The target is a STAS domain protein from Leptospira.

Target sequence: MEYIRKYSYFEIRKKTKAVEIEPLVAEVNDQVLNELNSVLAMAFYETNRHVKLEISKFDTLPFTVIEKLIKYALDLREKNRVLILSKPKPPIRKYIKTFSLEELILIL

Starting nanobody, numbered sequentially rather than by an antibody scheme: EVQLVESGGGVVQPGGSLRLSCAASGFTLSGPISYWYRQAAGIERELIASIIGKRYKLYADSVKGRFTISRDNSENTMYLQMNSLRAEDTGLYYCVKDLNLRGSPFPPEYVWGQGTLVTVSS

The two are predicted to dock like this:
């Protein structure tokens, strides 16, 4: 049996148009954030796919995480790829609208 | 005709300041994404600052705290205030606009200026 790399805090699904990333936990701690960095790096190498991150479990995100996602979205856009944030809760949605970040990031 | 024109480059001593301007014609600078890039001789262009959406500003680590991007929509002009300049800031500075006003998922449509030269020398 071939050993397959396994993520502890995220489920990854590679679809035809996108790599879909679903958090398995609601708390954002250093271990979760370190793994998120690894997952986003892996998703970046899935060229010709968009990246979809489901965030319905998070009440808030640290400012540094949001800035990292914005930088990631700019890197994707340079490759004609989109960062999709799906199901943001009201605090995160309000932050995105306040800065008009939906002009870069697709919100579902 | 769609055009971006940079100005304000010049020669300055280390520790000095310059303010770059980028005037747009044929379109408005308001909208989804505007950028400043720089390019030193022999290396790839570096994204150094951007305005995303309404007023979100993002900076490369190499310039954070020293450079400030701004936009005056009434003058259709973008600015880069550069303070505490260093020799490694020497290069050709470009303003860039993503014309796609509908935002993502629409593909980017970039307009580049011709650049303005900044030289930081003792």
């Amino acid at each position: 049996m071939e050993y397959i790399r396994k993520y502890s805090y995220f489920e990854i699904r590679k679809k035809t148009k996108a790599v879909e990333i679903e958090p398995l936990v609601a708390e954002v701690n250093d271990q979760v954030l370190n793994e998120l960095n690894s997952v986003l790096a892996m998703a970046f190498y899935e060229t010709n796919r968009h990246v979809k991150l489901e965030i319905s479990k998070f009440d808030t995100l640290p400012f540094t995480v949001i800035e990292k996602l914005i930088k990631y979205a700019l890197d994707l856009r340079e490759k004609n790829r989109v960062l999709i944030l799906s199901k943001p809760k009201p605090p995160i949605r309000k932050y995105i609208k306040t800065f008009s970040l939906e002009e870069l990031i697709l919100i579902l | 005709e769609v055009q971006l024109v940079e100005s304000g480059g010049g020669v300055v001593q280390p520790g000095g300041s310059l303010r770059l301007s980028c005037a747009a014609s044929g379109f408005t600078l308001s909208g989804p994404i505007s950028y400043w890039y720089r390019q030193a001789a022999g290396i790839e262009r570096e994204l150094i600052a951007s305005i995303i959406g309404k007023r979100y500003k993002l900076y490369a680590d190499s310039v954070k705290g020293r450079f400030t991007i701004s936009r005056d929509n009434s003058e259709n002009t973008m600015y880069l205030q550069m303070n505490s300049l260093r020799a490694e800031d020497t290069g050709l500075y470009y303003c860039v606009k993503d014309l796609n006003l509908r935002g993502s998922p629409f593909p980017p449509e970039y307009v580049w200026g011709q650049g303005t030269l900044v030289t930081v020398s003792s």

All structures and binding outcomes here are computed predictions, not experimental measurements.

## Step 1: position 32

What is the expected binding outcome of Pro32→Gly? Probably improved binding, so this variant becomes the incumbent.

In the binder's CDR1, Pro32 rests against target Glu103, whereas glycine makes a backbone hydrogen bond to that residue. Removing the proline ring frees a backbone NH and loosens the loop, which may allow the bond. Binder Leu58 also gains contact with target Ile70, while binder Lys54 loses its backbone bond to target Phe99.

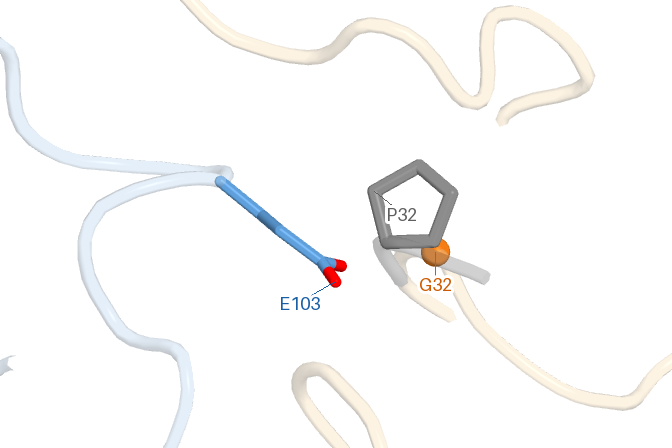
Pro32→Gly beside target Glu103, with the old side chain gray, the new one orange and target residues blue. Each close-up shows one of several predicted models, with close polar atoms joined by dashes; some don't hold up in repeat predictions, and the text doesn't count them.

## Step 2: positions 104 and 105

Can I order Ser104→Ile + Pro105→Ser without worrying about losing binding? Yes, predicted binding improves, and both mutations join the incumbent.

In CDR3, Ser104 hydrogen-bonds to the backbone of target Glu103 and Leu104. Isoleucine trades those bonds for a backbone bond to target Arg77 and packing against Arg77, Val82, Leu104 and Leu106, a largely nonpolar patch that plausibly suits it. Binder position 105 gives up its packing against target Leu106, and binder Tyr59 and Asp61 gain polar contacts with target Lys71. This step alone cannot divide the credit.

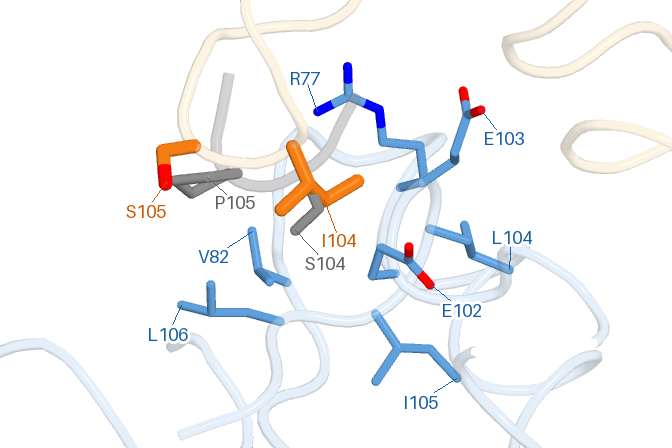
Ser104→Ile + Pro105→Ser with target Arg77, Val82 and Glu102 through Leu106.

## Step 3: positions 98 and 100

Should I worry that Asp98→Tyr + Asn100→Asp might wreck binding? Yes, binding is predicted to worsen sharply, and the incumbent stays.

In CDR3, Asp98 forms a salt bridge with target Arg77, which binder Asn100 only grazes. The variant has no reliable modelled placement. Losing the salt bridge is a plausible cause, but either mutation could be responsible.

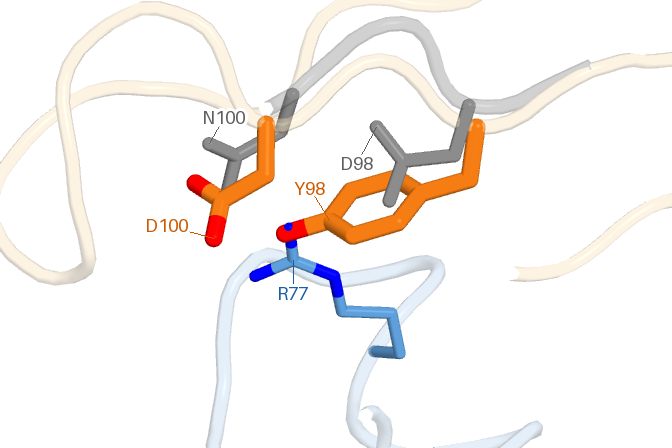
Asp98→Tyr + Asn100→Asp overlaid on the incumbent's pose, near target Arg77.

## Step 4: positions 56 and 59

If the incumbent acquires Tyr56→Asp + Tyr59→Gly, which way does binding move? Far downward, by prediction, so neither mutation is kept.

In CDR2, Tyr56 lies against target Ile70, Phe99 and Leu101, and binder Tyr59 makes a backbone hydrogen bond to target Lys71. Neither replacement holds a steady contact, and binder Leu58 and Lys64 both lose target Glu67. Aspartate is a poor match for a nonpolar patch, though glycine's flexibility may also contribute.

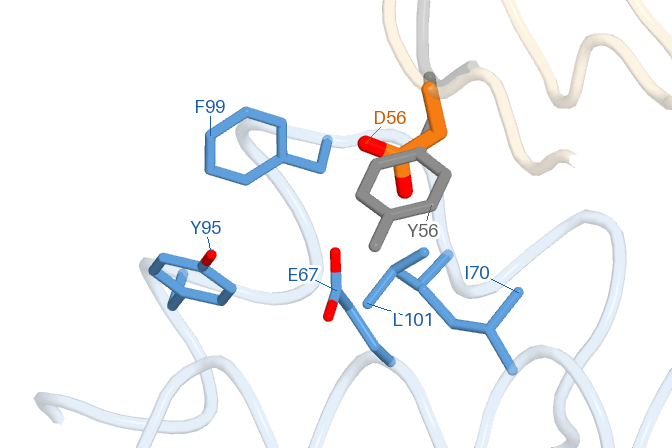
Tyr56→Asp with target Glu67, Ile70, Tyr95, Phe99 and Leu101.

## Step 5: position 56

Is Tyr56→Leu a gain or a loss for binding? Seemingly a loss in the model, and the incumbent stands.

Leucine still touches target Ile70 but no longer reaches Phe99 or Leu101. The bond from binder Gly32 to target Glu103 also disappears. Being nonpolar is apparently not enough at this CDR2 position, which seems to need the reach of an aromatic ring.

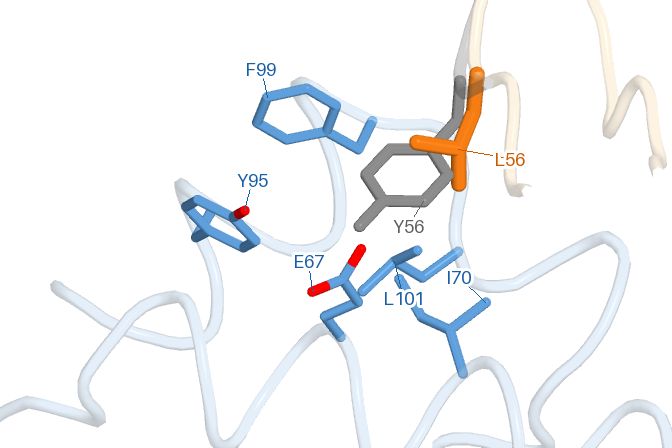
Tyr56→Leu with target Glu67, Ile70, Tyr95, Phe99 and Leu101.

## Step 6: positions 56 and 106

What is the expected binding outcome of Tyr56→Trp + Phe106→Ala? Probably about unchanged, so the incumbent is retained.

Tryptophan keeps tyrosine's partners and adds target Phe63, Ile66 and Tyr95. In CDR3, alanine preserves the backbone hydrogen bond that Phe106 makes to target Arg77. Elsewhere, binder Asn100 gains bonds to target Arg77 and Glu103, and binder Ile104 shifts its packing from Arg77 to Glu103. Binder Leu47 loses target Leu74, and binder Tyr59 loses target Lys71. The mutations may each be neutral or may offset one another.

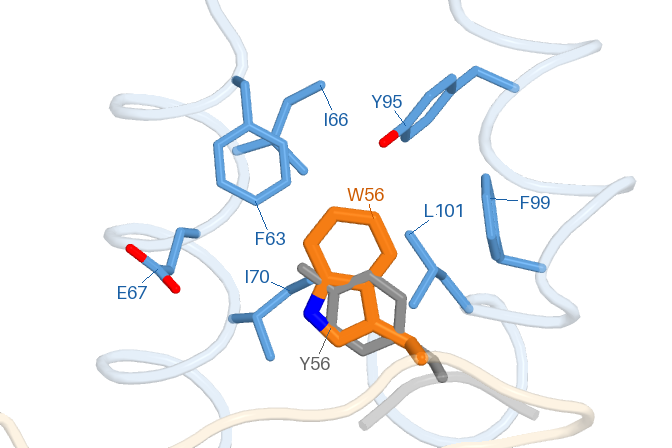
Tyr56→Trp among target Phe63, Ile66, Ile70, Tyr95, Phe99 and Leu101.

## Step 7: position 104

Can I order Ile104→Trp without fear of losing binding? No, predicted binding drops, and isoleucine stays.

Binder Ile104 sits among target Arg77, Val82, Leu104 and Leu106. With tryptophan the nanobody adopts a different pose, in which the new residue meets target Leu40, Ala41, Phe44, Lys68, Lys71 and Tyr72 and hydrogen-bonds to Asp75. The move suggests that the original site cannot accommodate so large a ring.

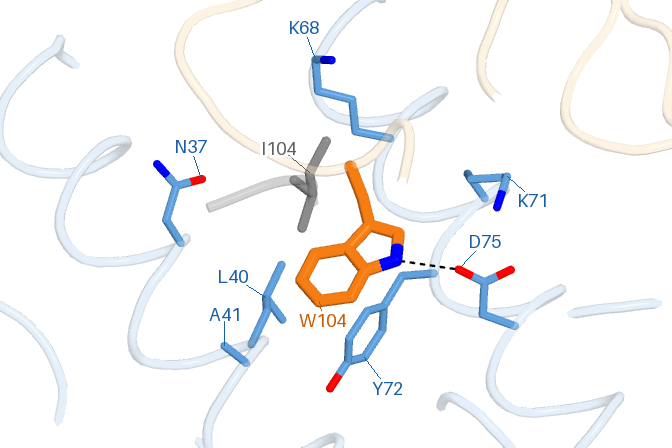
Ile104→Trp with the old binder overlaid on the new pose, near target Leu40, Ala41, Lys68, Lys71, Tyr72 and Asp75.

## Step 8: positions 56 and 98

Should I be worried about Tyr56→Trp + Asp98→Met? Yes, binding is predicted to be far worse, and the pair is dropped.

Tryptophan again spreads across the target's nonpolar patch, though without Leu101. Methionine cannot form aspartate's salt bridge to target Arg77 and only brushes Glu103. Binder Leu47 loses target Leu74, and binder Tyr59 and Asp61 lose target Lys71. Together with steps 3 and 6, this casts suspicion on replacing Asp98, although that change is never made alone.

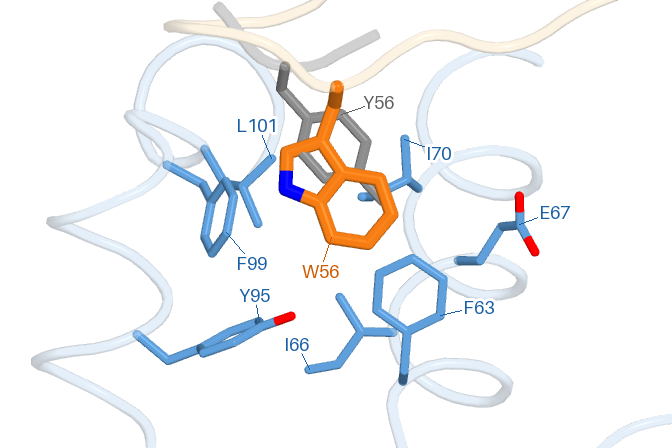
Tyr56→Trp with target Phe63, Ile66, Glu67, Ile70, Tyr95 and Phe99.

## Step 9: position 53

If the incumbent acquires Gly53→Lys, where does binding go? Steeply downward in the model, so glycine stays.

Gly53 in CDR2 lies just within reach of target Ser100 and Glu103. Lysine packs against both and forms a salt bridge with Glu103. Despite further packing gains elsewhere, binder Gly32 loses its bond to target Glu103, and binder Ile52 loses target Leu104. A long side chain here may crowd its neighbours, outweighing the favorable charge.

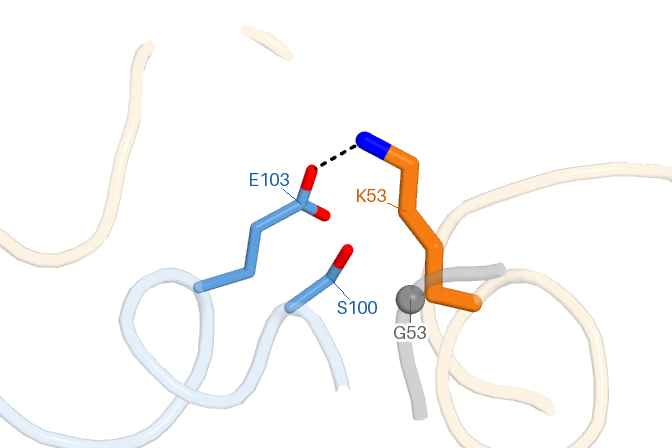
Gly53→Lys beside target Ser100 and Glu103.

## Step 10: position 110

Would you call Tyr110→Thr a gain or a loss? A predicted loss, which leaves the incumbent in place.

Tyr110 in CDR3 hydrogen-bonds to the backbone of target Arg77. Threonine also carries a hydroxyl but makes no lasting contact, probably because it is too short. Binder Ile104 stops packing against Arg77 as well.

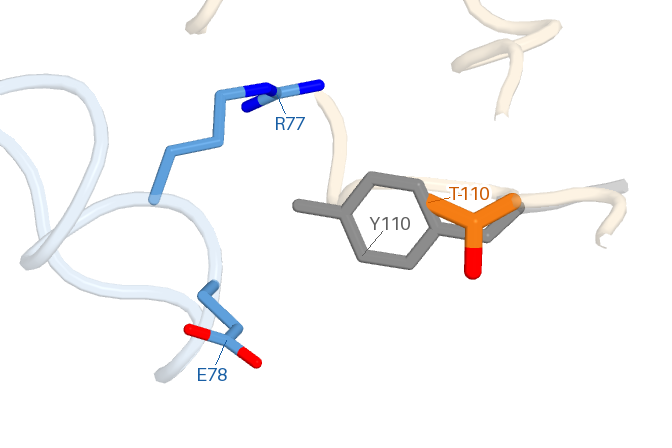
Tyr110→Thr near target Arg77 and Glu78.

## Step 11: position 107

What binding outcome is expected from Pro107→Asn? Probably greatly diminished binding, so proline is kept.

Pro107 in CDR3 only skims target Arg77 and Asn80, yet the variant cannot be placed on the target with confidence. Direct contacts do not explain this. Proline's rigidity may hold the loop in the shape its neighbours need.

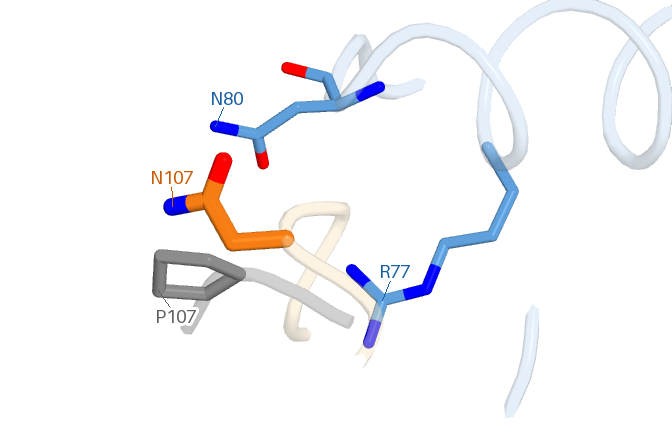
Pro107→Asn overlaid on the incumbent's pose, near target Arg77 and Asn80.

## Step 12: position 58

Can I order Leu58→Glu and count on keeping binding? No, modelled binding falls sharply, and the incumbent remains.

Leu58 in CDR2 lies along a target helix, touching Glu67, Lys71 and Leu74. The glutamate variant finds no convincing pose. Although target Lys71 offers an opposite charge, lost nonpolar packing and repulsion from Glu67 may matter more.

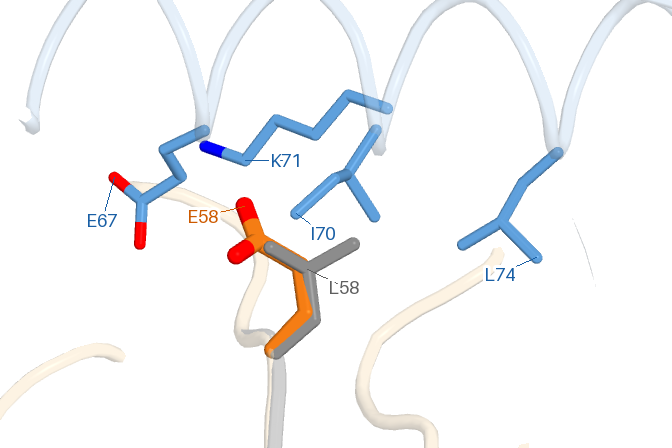
Leu58→Glu overlaid on the incumbent's pose, with target Glu67, Ile70, Lys71 and Leu74.

## Step 13: position 53

Should I worry that Gly53→Glu might wreck binding? Yes, the prediction is much worse, and glycine stays again.

Glycine's light contact with target Ser100 and Glu103 gives way to an uncertain pose. Repulsion from Glu103 is possible, but lysine also fares badly here. Limited room, or a backbone shape that favors glycine, would account for both results.

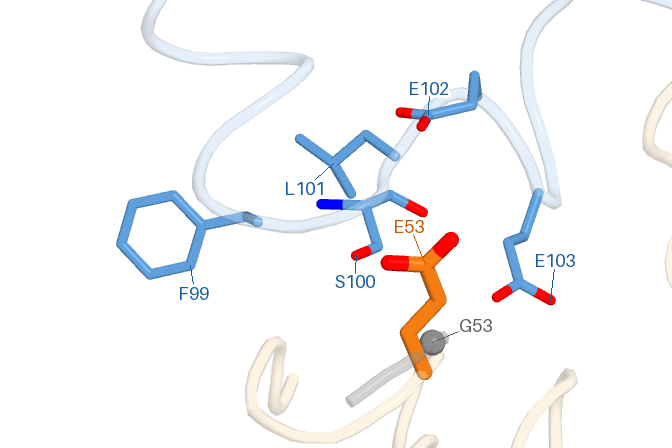
Gly53→Glu overlaid on the incumbent's pose, beside target Phe99 through Glu103.

## Step 14: position 35

Suppose the incumbent acquires Tyr35→Trp: which way does binding move? Far downward, the model predicts, so the mutation is set aside.

Tyr35 in CDR1 makes only marginal contact with target Leu74 and Arg77, and tryptophan makes no consistent contact. That small difference does not explain the drop. The larger ring may disturb packing within the nanobody.

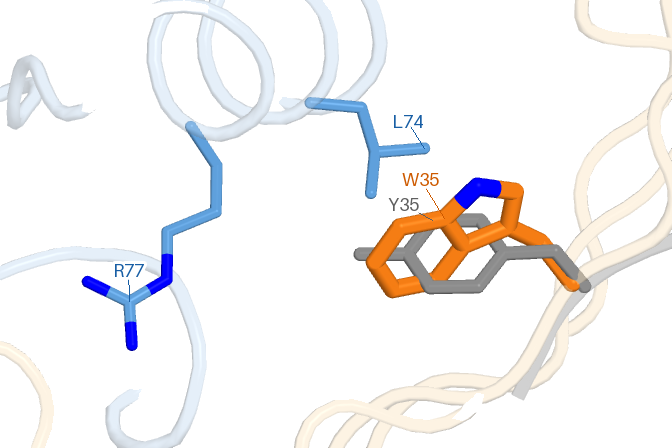
Tyr35→Trp near target Leu74 and Arg77.

## Step 15: position 58

Is Leu58→Tyr a gain or a loss for binding? Seemingly a gain in the model, and this variant becomes the incumbent.

Tyrosine keeps leucine's packing against target Lys71 and Leu74 but not Glu67. Binder Tyr59 and Asp61 also lose their polar links to Lys71, so the contacts alone do not explain the gain. A broad, uncharged ring may cover the nonpolar parts of this helix better than either leucine or glutamate.

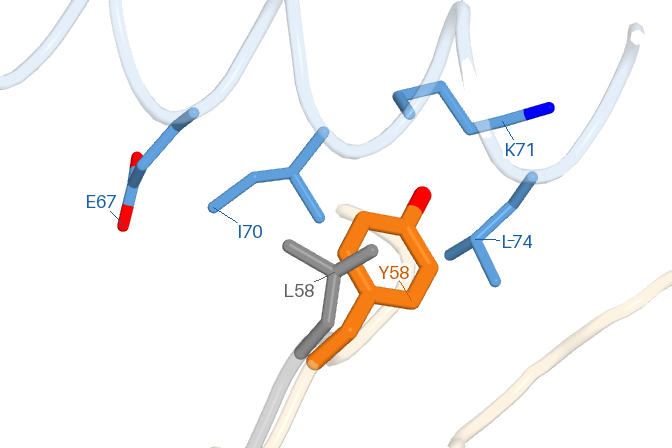
Leu58→Tyr with target Glu67, Ile70, Lys71 and Leu74.

## Step 16: position 105

What is the expected binding outcome of Ser105→Pro? Probably diminished binding, so serine stays.

In CDR3, serine only brushes target Leu106, and the restored proline makes similarly faint contact with target Arg77 and Val82. Next door, binder Ile104 gains packing against target Ile105 but loses its backbone bond to Arg77. Proline may constrain the loop unfavorably, which suggests that serine contributes to the gain in step 2.

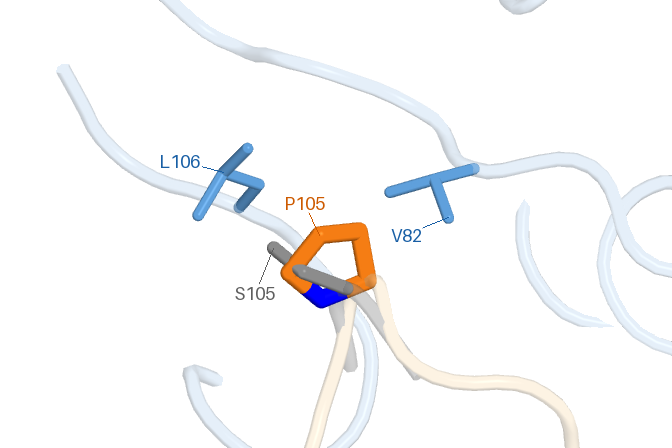
Ser105→Pro near target Val82 and Leu106.

## What the predictions favor

The best design overall is the variant from step 15, carrying Pro32→Gly + Leu58→Tyr + Ser104→Ile + Pro105→Ser. Its predicted binding is far better than that of the start, and its interface is modelled with moderate confidence.

Final sequence: EVQLVESGGGVVQPGGSLRLSCAASGFTLSGGISYWYRQAAGIERELIASIIGKRYKYYADSVKGRFTISRDNSENTMYLQMNSLRAEDTGLYYCVKDLNLRGISFPPEYVWGQGTLVTVSS

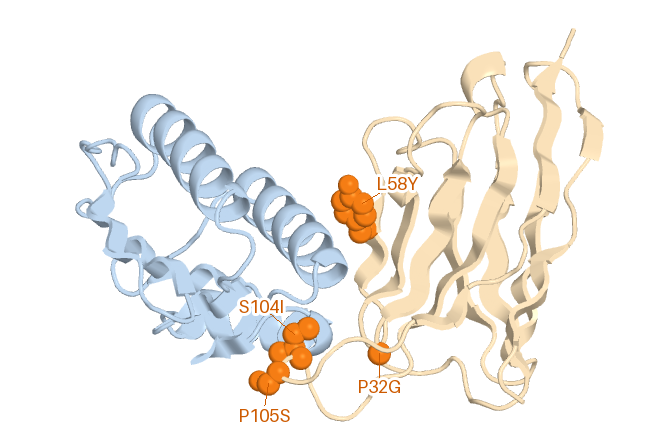
The whole final complex, with the target pale blue, the binder pale orange and side chains that differ from the start as orange spheres.

In CDR2, the predictions favor aromatic side chains: one at binder position 56 to span target Ile70, Phe99 and Leu101, and tyrosine at 58 against target Lys71 and Leu74. Binder Ile33, Leu47 and Ile52 add nonpolar packing around target Leu74 and Leu104. Framework Arg45 and Lys64 pair with target Glu78 and Glu67, respectively.

In CDR3, they favor a loop organized around target Arg77. Binder Asp98 supplies the opposite charge, Tyr110 reaches the arginine's backbone, Pro108 packs against it, and positions 104 and 106 offer backbone hydrogen bonds. A medium-sized nonpolar residue at binder position 104 suits target Val82, Leu104 and Leu106.

Residues with little direct contact matter too, and the predictions prefer binder Gly32, Tyr35, Gly53, Ser105 and Pro107. They disfavor long charged side chains at 53, leucine at 56, glutamate at 58, tryptophan at 35 or 104, proline at 105 and threonine at 110. On the weaker evidence of paired mutations, they also argue against aspartate at 56 and against replacing Asp98.